The target was an immunity MXAN-0049 protein domain-containing protein from Pseudomonas.

Target sequence: MTKLYLLEISNNYPESHWFKFKHPEGVDAIEFSQSKKIDTEIETTFEKNSKKTSSKILEHDFFFSDGPNFISPKFSDLIRSEQITGLQLMATSIAINKEIHTGYNIFVVTNKRNCFNEKKSSFEPLLPYLPDGPRKYTSISLDQMTTHDTDVFRAQEDFTRIIVSQRFRDLCLSNNLNGLKFVE

Starting binder sequence: LVERLRQDSRETIAELDALIEAAAGDEIRQARLRKRRVNALIEAYQVFEWYGLEDDERAVAREIRAQ

Backbone model:
Amino acid sequence: MTKLYLLEISNNYPESHWFKFKHPEGVDAIEFSQSKKIDTEIETTFEKNSKKTSSKILEHDFFFSDGPNFISPKFSDLIRSEQITGLQLMATSIAINKEIHTGYNIFVVTNKRNCFNEKKSSFEPLLPYLPDGPRKYTSISLDQMTTHDTDVFRAQEDFTRIIVSQRFRDLCLSNNLNGLKFVE
Amino acid sequence: LVERLRQDSRETIAELDALIEAAAGDEIRQARLRKRRVNALIEAYQVFEWYGLEDDERAVAREIRAQ
Repeated sequence: MTKLYLLEISNNYPESHWFKFKHPEGVDAIEFSQSKKIDTEIETTFEKNSKKTSSKILEHDFFFSDGPNFISPKFSDLIRSEQITGLQLMATSIAINKEIHTGYNIFVVTNKRNCFNEKKSSFEPLLPYLPDGPRKYTSISLDQMTTHDTDVFRAQEDFTRIIVSQRFRDLCLSNNLNGLKFVE
Repeated sequence: LVERLRQDSRETIAELDALIEAAAGDEIRQARLRKRRVNALIEAYQVFEWYGLEDDERAVAREIRAQ
């Protein structure tokens, strides 16, 4: 039985390294977080202006933005060669100080599962006057008995949470990918 | 219930917008407040999605990308 992990941004990823997501009018950034394949071709770019941090930014493999996560060419190649499942890689580019870098891909998760251990996790109502409404999880424990058919999926309980297989984690670590944190 | 959900969302965003404006000149504080604003919009999205309020859900989604 393979272990499951929460995929998070690395603790040492500076908040100042956020990219601005640029897309055509009429596209909502949250579409990339809906746990389904995107069937249309969408031209996108991720922009940042920061002269002092550009070389450190390019050392990362997993990126944060005001839209979806995106990944480096190195990470993209690993996903393809190891046939990691549960992802759609959508070609994009990044612009750092107006310099264009290609080979980057949007990290589109295409599967979701209920995967939180309700007895070991802590939560409260998102709105106190709606006790039966959506929950805000304050501590997450994964149900390691979760049935899954992909290496990557989002939590049904909280779509902002990405879960990965032990195989995914081990491949990332053995290839020294930067910008990733795996939490039990 | 619906109007209360809409009002709570609007009030939260208006308060954050006022705090962001008041923090003019403090780039670090403004960045922290803008992150709180994005999180508040995500929470509003989750509420509207939970109750099937598709028009409100879409409106919040469009505002999230404007950060």

All structures and binding effects described here are computed predictions, which may be plausible but were not measured.

Assuming the binder acquired L1A+D8W+R62T, the complex was predicted to be less stable. Binder L1 had rested against target L130, binder D8 had hydrogen-bonded to target Y129, and binder R62 had grazed target D28. The variant could not be placed reliably, so its contacts were unknown. Tryptophan is far bulkier than aspartate and may have crowded target Y129, but no replacement was isolated. The starting binder remained the working design.

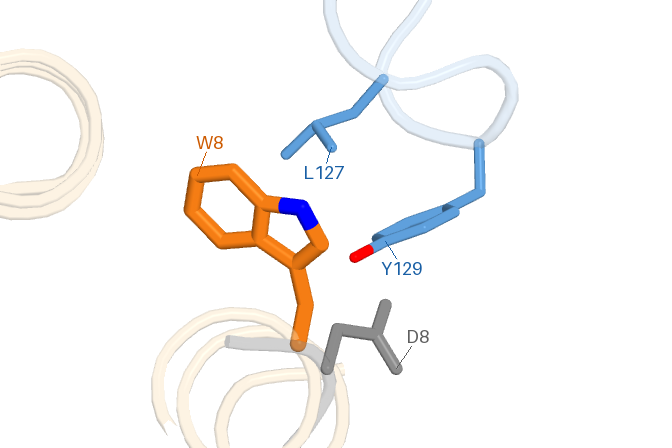
Binder D8W near target L127 and Y129, with the old side chain in gray, the new one in orange and target residues in blue. Dashes in these pictures mark polar contacts in a single prediction; the description keeps to bonds found in a majority of the models.

Predicted binding after A44F was tentatively improved. Binder A44, in the second helix, had made no lasting contact, whereas phenylalanine just reached target L127. Binder V47 also met target P134, and binder W50 formed a hydrogen bond to the backbone of target D132, although binder L5 left target Y129. The larger nonpolar side chain may have helped seat the helix against this hydrophobic loop. A44F was carried forward.

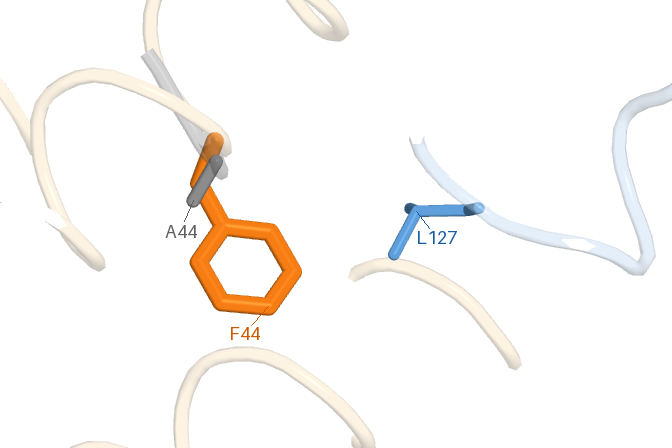
Binder A44F beside target L127.

The binder with F44Q+R62V was predicted to underperform the working design. Glutamine no longer reached target L127, and the contacts recently gained by binder V47 and W50 disappeared, while binder L5 returned to target Y129. Valine brushed target D28 much as arginine had. The pattern suggested that losing the aromatic ring mattered, though removing a positive charge near an aspartate could also have contributed. Neither replacement was kept.

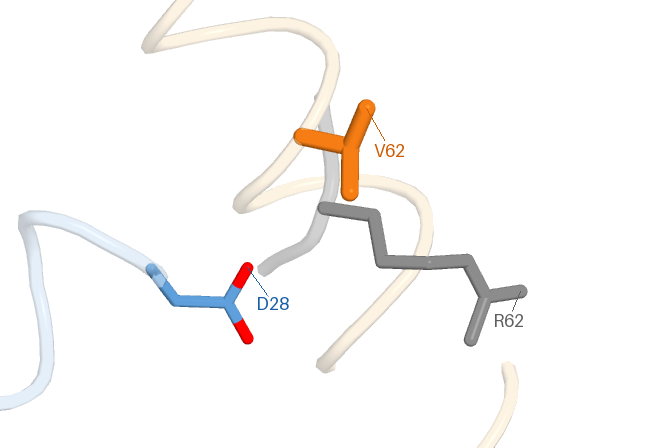
Binder R62V beside target D28.

After Q30R, the binder was expected to hold the target about as tightly as the working design did. Neither glutamine nor arginine at this site in the second helix made a persistent contact, so the added charge apparently had no partner. The working design was unchanged.

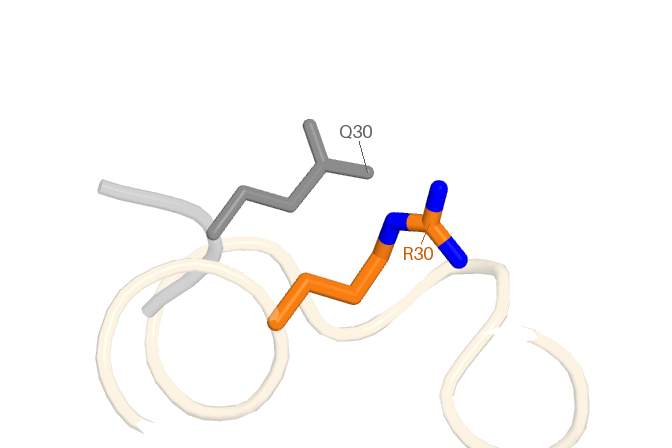
Binder Q30R, with no target residue close enough to be drawn.

With R4Q+W50K, the modelled complex was far less stable, and no dependable binding mode emerged. Binder R4 had lain against target Y129, while binder W50 had covered target G133 and P134 and bonded to the backbone of target D132. Glutamine offers a tyrosine ring less surface than arginine does, and lysine brings a charge in place of a flat ring. Either could have been responsible, and both were discarded.

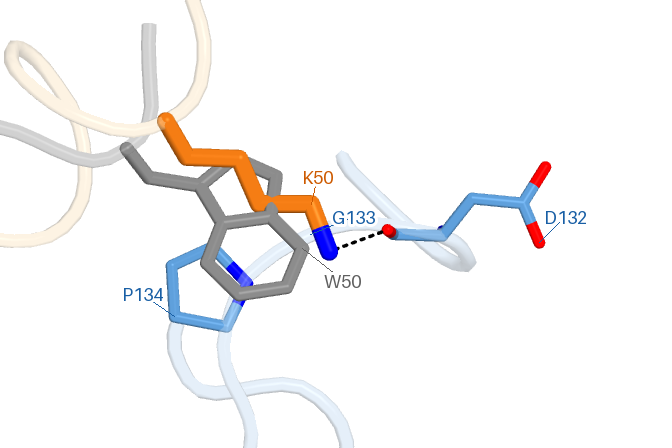
Binder W50K near target D132, G133 and P134.

Computed binding after D8S+W50F was tentatively improved. Serine, in the first helix, preserved the hydrogen bond to target Y129 with less side-chain contact. Phenylalanine still covered target G133 and P134 but, lacking the indole NH, could not bond to target D132, so that bond appeared dispensable. Farther away, binder E27 met target S16, binder A31 met target E15, and binder R34 took over from binder K35 at target W18. The gain could not be assigned to either replacement, and both entered the working design.

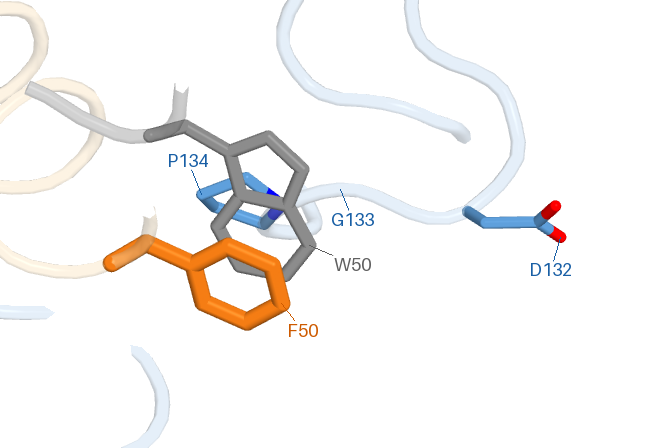
Binder W50F near target D132, G133 and P134.

The binder with Q30R+E43Q was predicted to fall far short of the working design and had no reliable placement. Binder E43 had lain against target L126, and glutamine retained its shape while removing its charge. Because Q30R had been neutral in an earlier background, suspicion fell on E43Q or on the combination, but the contacts did not settle the matter. The pair was dropped.

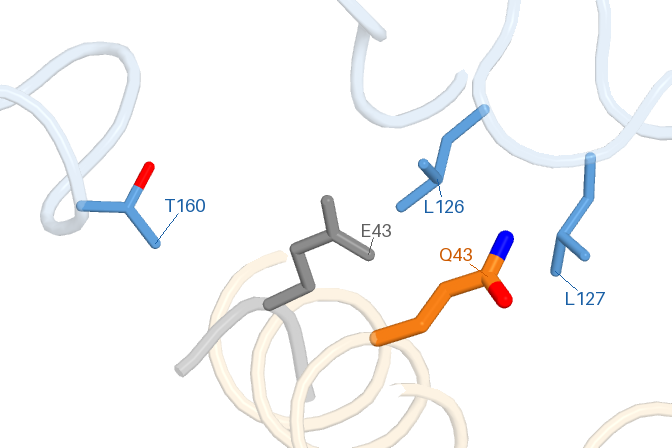
Binder E43Q near target L126, L127 and T160.

After E57F, the binder was expected to hold the target far more loosely than the working design did. Binder E57, in the third helix, had skimmed target I30 and Q34, whereas phenylalanine found no stable partner. Binder E27 lost target S16 and its salt bridge to target K48, and binder A31 lost target E15. New contacts, including binder V47 with target L126, evidently did not compensate in this background. The replacement was not kept.

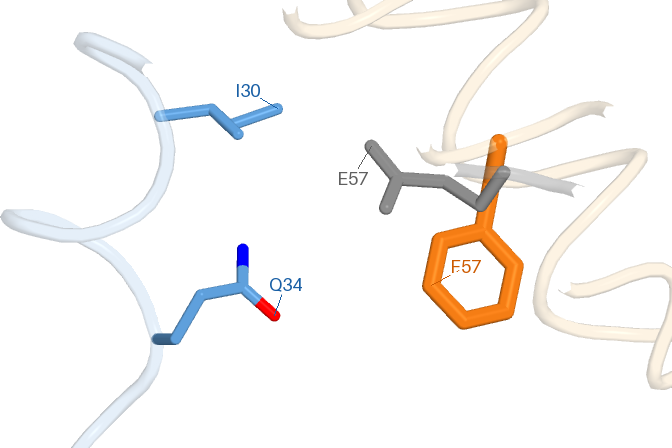
Binder E57F near target I30 and Q34.

Assuming the binder acquired E57H, the complex was predicted to be far less stable. No trustworthy arrangement was obtained. Like phenylalanine, histidine put a ring in place of a flexible acidic side chain, but the light contacts of binder E57 did not explain so large a loss. The working design retained glutamate.

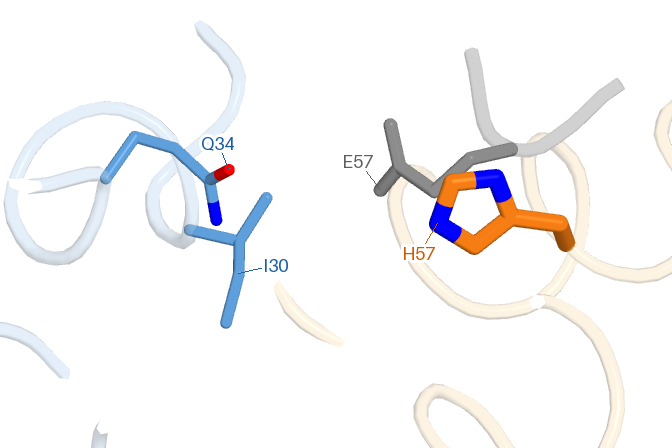
Binder E57H near target I30 and Q34.

Predicted binding after N39D was tentatively unchanged. Binder N39, in the second helix, had only grazed target T160, and the similarly sized aspartate sat more fully against it. That closer fit brought no evident benefit here, and the replacement was not adopted.

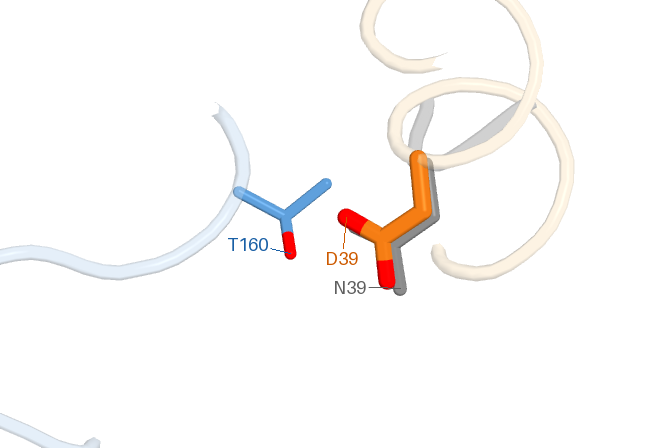
Binder N39D beside target T160.

The binder with L1M+Q30R+E57F was predicted to outbind the working design. Methionine kept the N-terminal contact with target L130, binder R30 still had no regular partner, and binder F57 now settled against target I30, a suitable nonpolar neighbor. Binder V47 gained target L126, and binder R65 bonded to the backbone of target E25. Binder R34 moved away from the like charge of target K20, although the salt bridge from binder E27 to target K48 was lost. Since E57F alone had done poorly, its effect seemed to depend on the accompanying replacements. All three were carried forward.

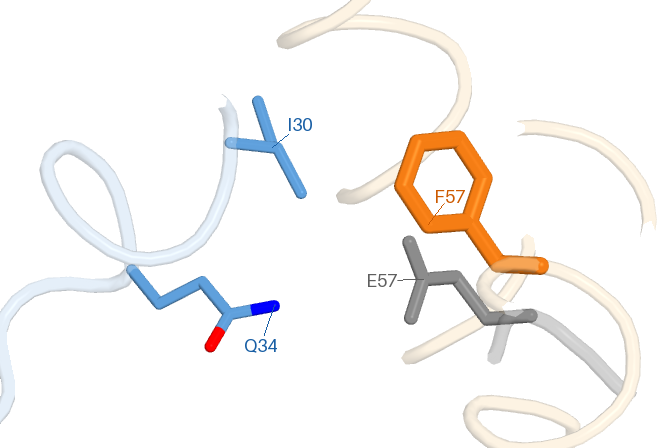
Binder E57F near target I30 and Q34.

After R4L+F44Q+Y51R, the binder was expected to hold the target far more loosely than the working design did. Binder R4, F44 and Y51 had rested on target Y129, L127 and L130, respectively, and the variant could not be positioned with confidence. Exchanging aromatic rings for polar or charged groups plausibly stripped the cover from these leucines, although the individual effects were unresolved. None was retained.

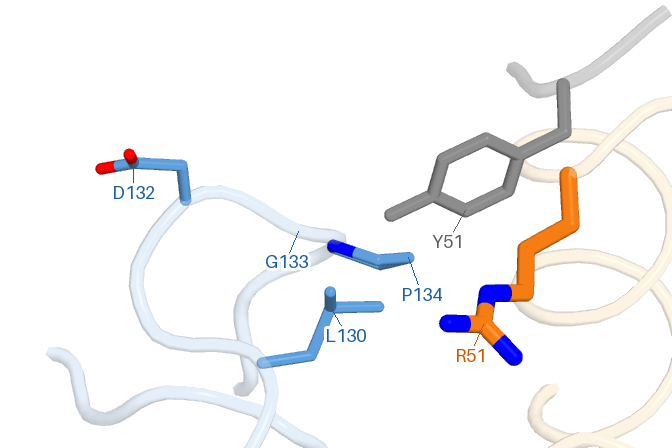
Binder Y51R near target L130, D132, G133 and P134.

With N39Q, the modelled complex was about as stable as before. Binder N39 now lay against target T160, and the longer glutamine made only glancing contact there. A salt bridge between binder E43 and target K136 also vanished, apparently at little cost. The working design stayed the same.

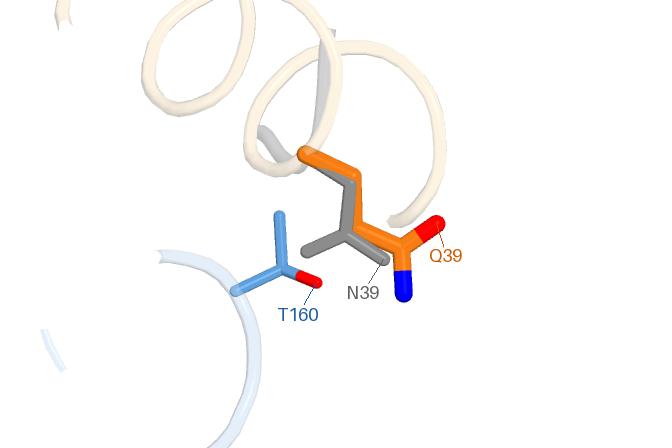
Binder N39Q beside target T160.

Computed binding after E15S was tentatively unchanged. Binder position 15, in the first helix, made no sustained contact as either glutamate or serine, which probably explained its tolerance. Binder A31 gained a contact with target W18 without evident advantage, and the variant was set aside.

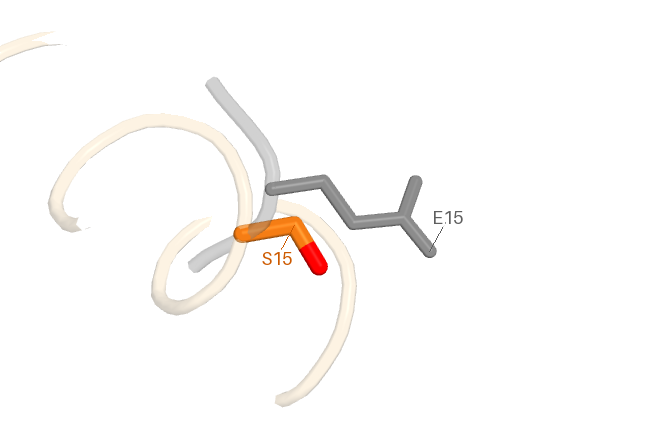
Binder E15S, with no target residue close enough to be drawn.

The binder with I28L+I42S was predicted to underperform the working design. Leucine made fuller contact with target E15 than isoleucine had. Binder I42, however, had nestled among target I30, S33, F159 and T160, and the small, polar serine scarcely reached this patch. Binder L5 also left target Y129, and binder R34 left target W18 and approached the like charge of target K20. Lost hydrophobic burial at binder position 42 was the likeliest cause, though it was not tested alone. Both replacements were rejected.

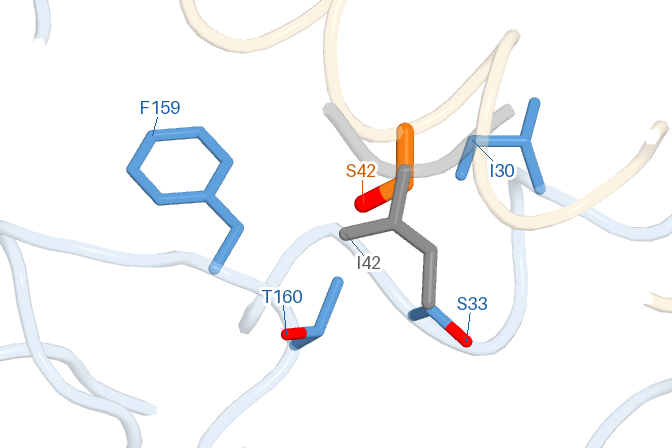
Binder I42S near target I30, S33, F159 and T160.

After E15A+E43Q+F50Q, the binder was expected to hold the target about as tightly as the working design did. Binder A15 remained out of contact. Binder Q43 stayed against target L126 and T160 without the salt bridge to target K136, while binder Q50 only brushed target P134 and Q156. Thus neither the charge at binder position 43 nor the ring at position 50 seemed essential in this combination, despite the earlier loss with Q30R+E43Q. The variant was not adopted.

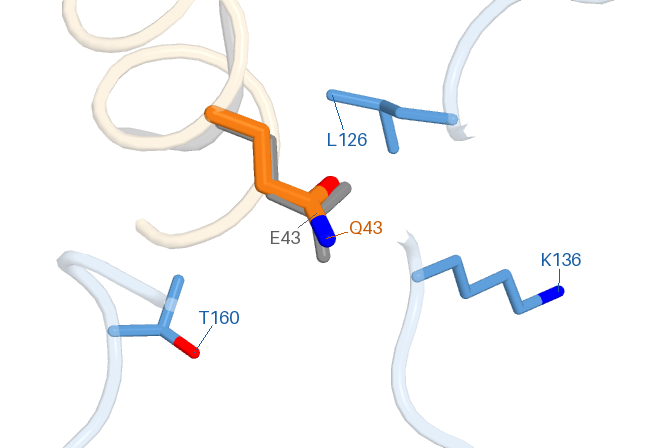
Binder E43Q near target L126, K136 and T160.

Assuming the binder acquired M1L, the complex was predicted to be far less stable. Leucine still touched target L130, but the binder shifted. Binder A31, R34 and N39 lost target E15, W18 and T160, respectively, while binder K35 met target W18 and binder Q46 bonded to target D158. This reversion isolated the value of methionine in this background. Its flexible, unbranched chain may have accommodated target L130 without displacing the helices, though the local contact alone did not explain the difference. Methionine was kept.

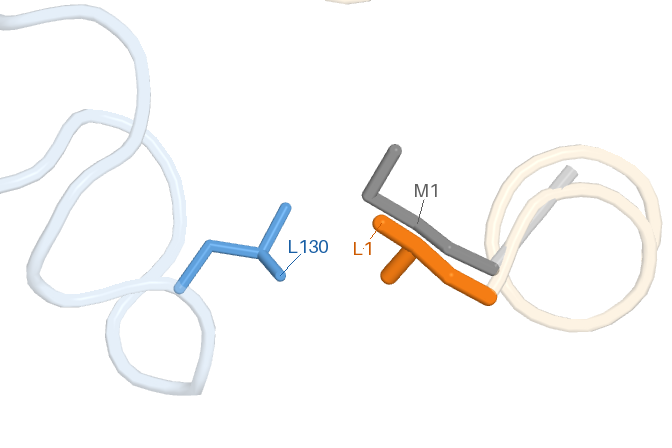
Binder M1L beside target L130, with the old binder superimposed on the new pose.

Predicted binding after N39D was tentatively improved. Aspartate lay against target T160 just as asparagine had, and the differences arose elsewhere. The backbone of binder R4 bonded to target Y129, while binder E27 met target P14 and formed a backbone-to-backbone hydrogen bond with target E15. Some contacts were lost, including that of binder I42 with target I30. Because N39D had previously been neutral, the benefit probably reflected how this particular background was seated. The replacement was carried forward.

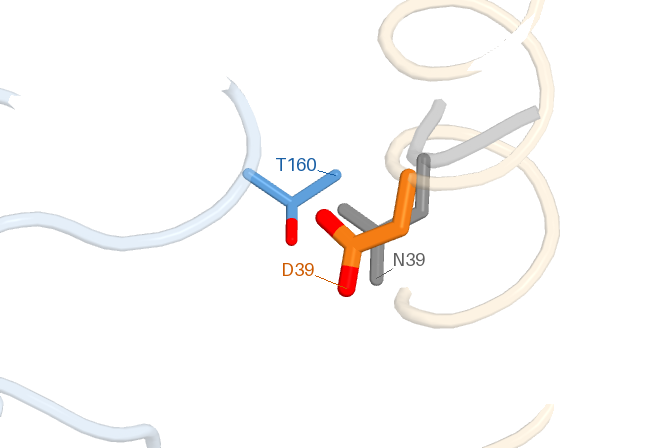
Binder N39D beside target T160.

This last variant was the best overall. It combined L1M+D8S+Q30R+N39D+A44F+W50F+E57F, had a confidently modelled interface, and was predicted to bind far better than the starting design.

Final binder sequence: MVERLRQSSRETIAELDALIEAAAGDEIRRARLRKRRVDALIEFYQVFEFYGLEDDFRAVAREIRAQ

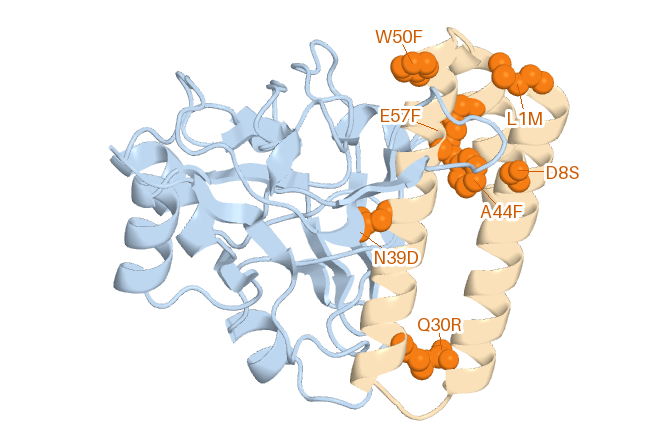
The whole final complex, with the target in pale blue, the binder in pale orange and side chains that differ from the start as orange spheres.

Overall, the predictions favored nonpolar cover for the target loop from L126 to P134. Binder M1 and Y51 covered target L130, binder F44 and V47 covered target L127, and binder F50 lay over target G133 and P134. Methionine at binder position 1 and phenylalanine at position 44 were each supported by a single replacement. Target Y129 was held by binder R4 and L5, with a hydrogen bond from the small, polar binder S8.

A second patch, around target F159, T160 and I30, appeared to favor hydrophobic or aromatic side chains at binder positions 42 and 45, supported by hydrogen bonds from binder Y45 and Q46. Aspartate at binder position 39 and phenylalanine at position 57 were favored only in particular backgrounds. At the margins of the final model, charges were complementary: binder R30 and R34 paired with target E15, binder R58 and R62 with target D28, and binder E49 with target K112. Binder residues 27 to 35 also lined the target's N-terminal region, although most of these contacts were never probed individually.

The predictions argued against leucine at binder position 1 in the later background, and against a ring at position 57 introduced alone. With less certainty, because they came in combinations, they disfavored replacing binder R4, tryptophan at position 8, serine at 42, glutamine at 44 and positive charges at 50 or 51. Binder position 15, away from the interface, tolerated change but offered no predicted gain.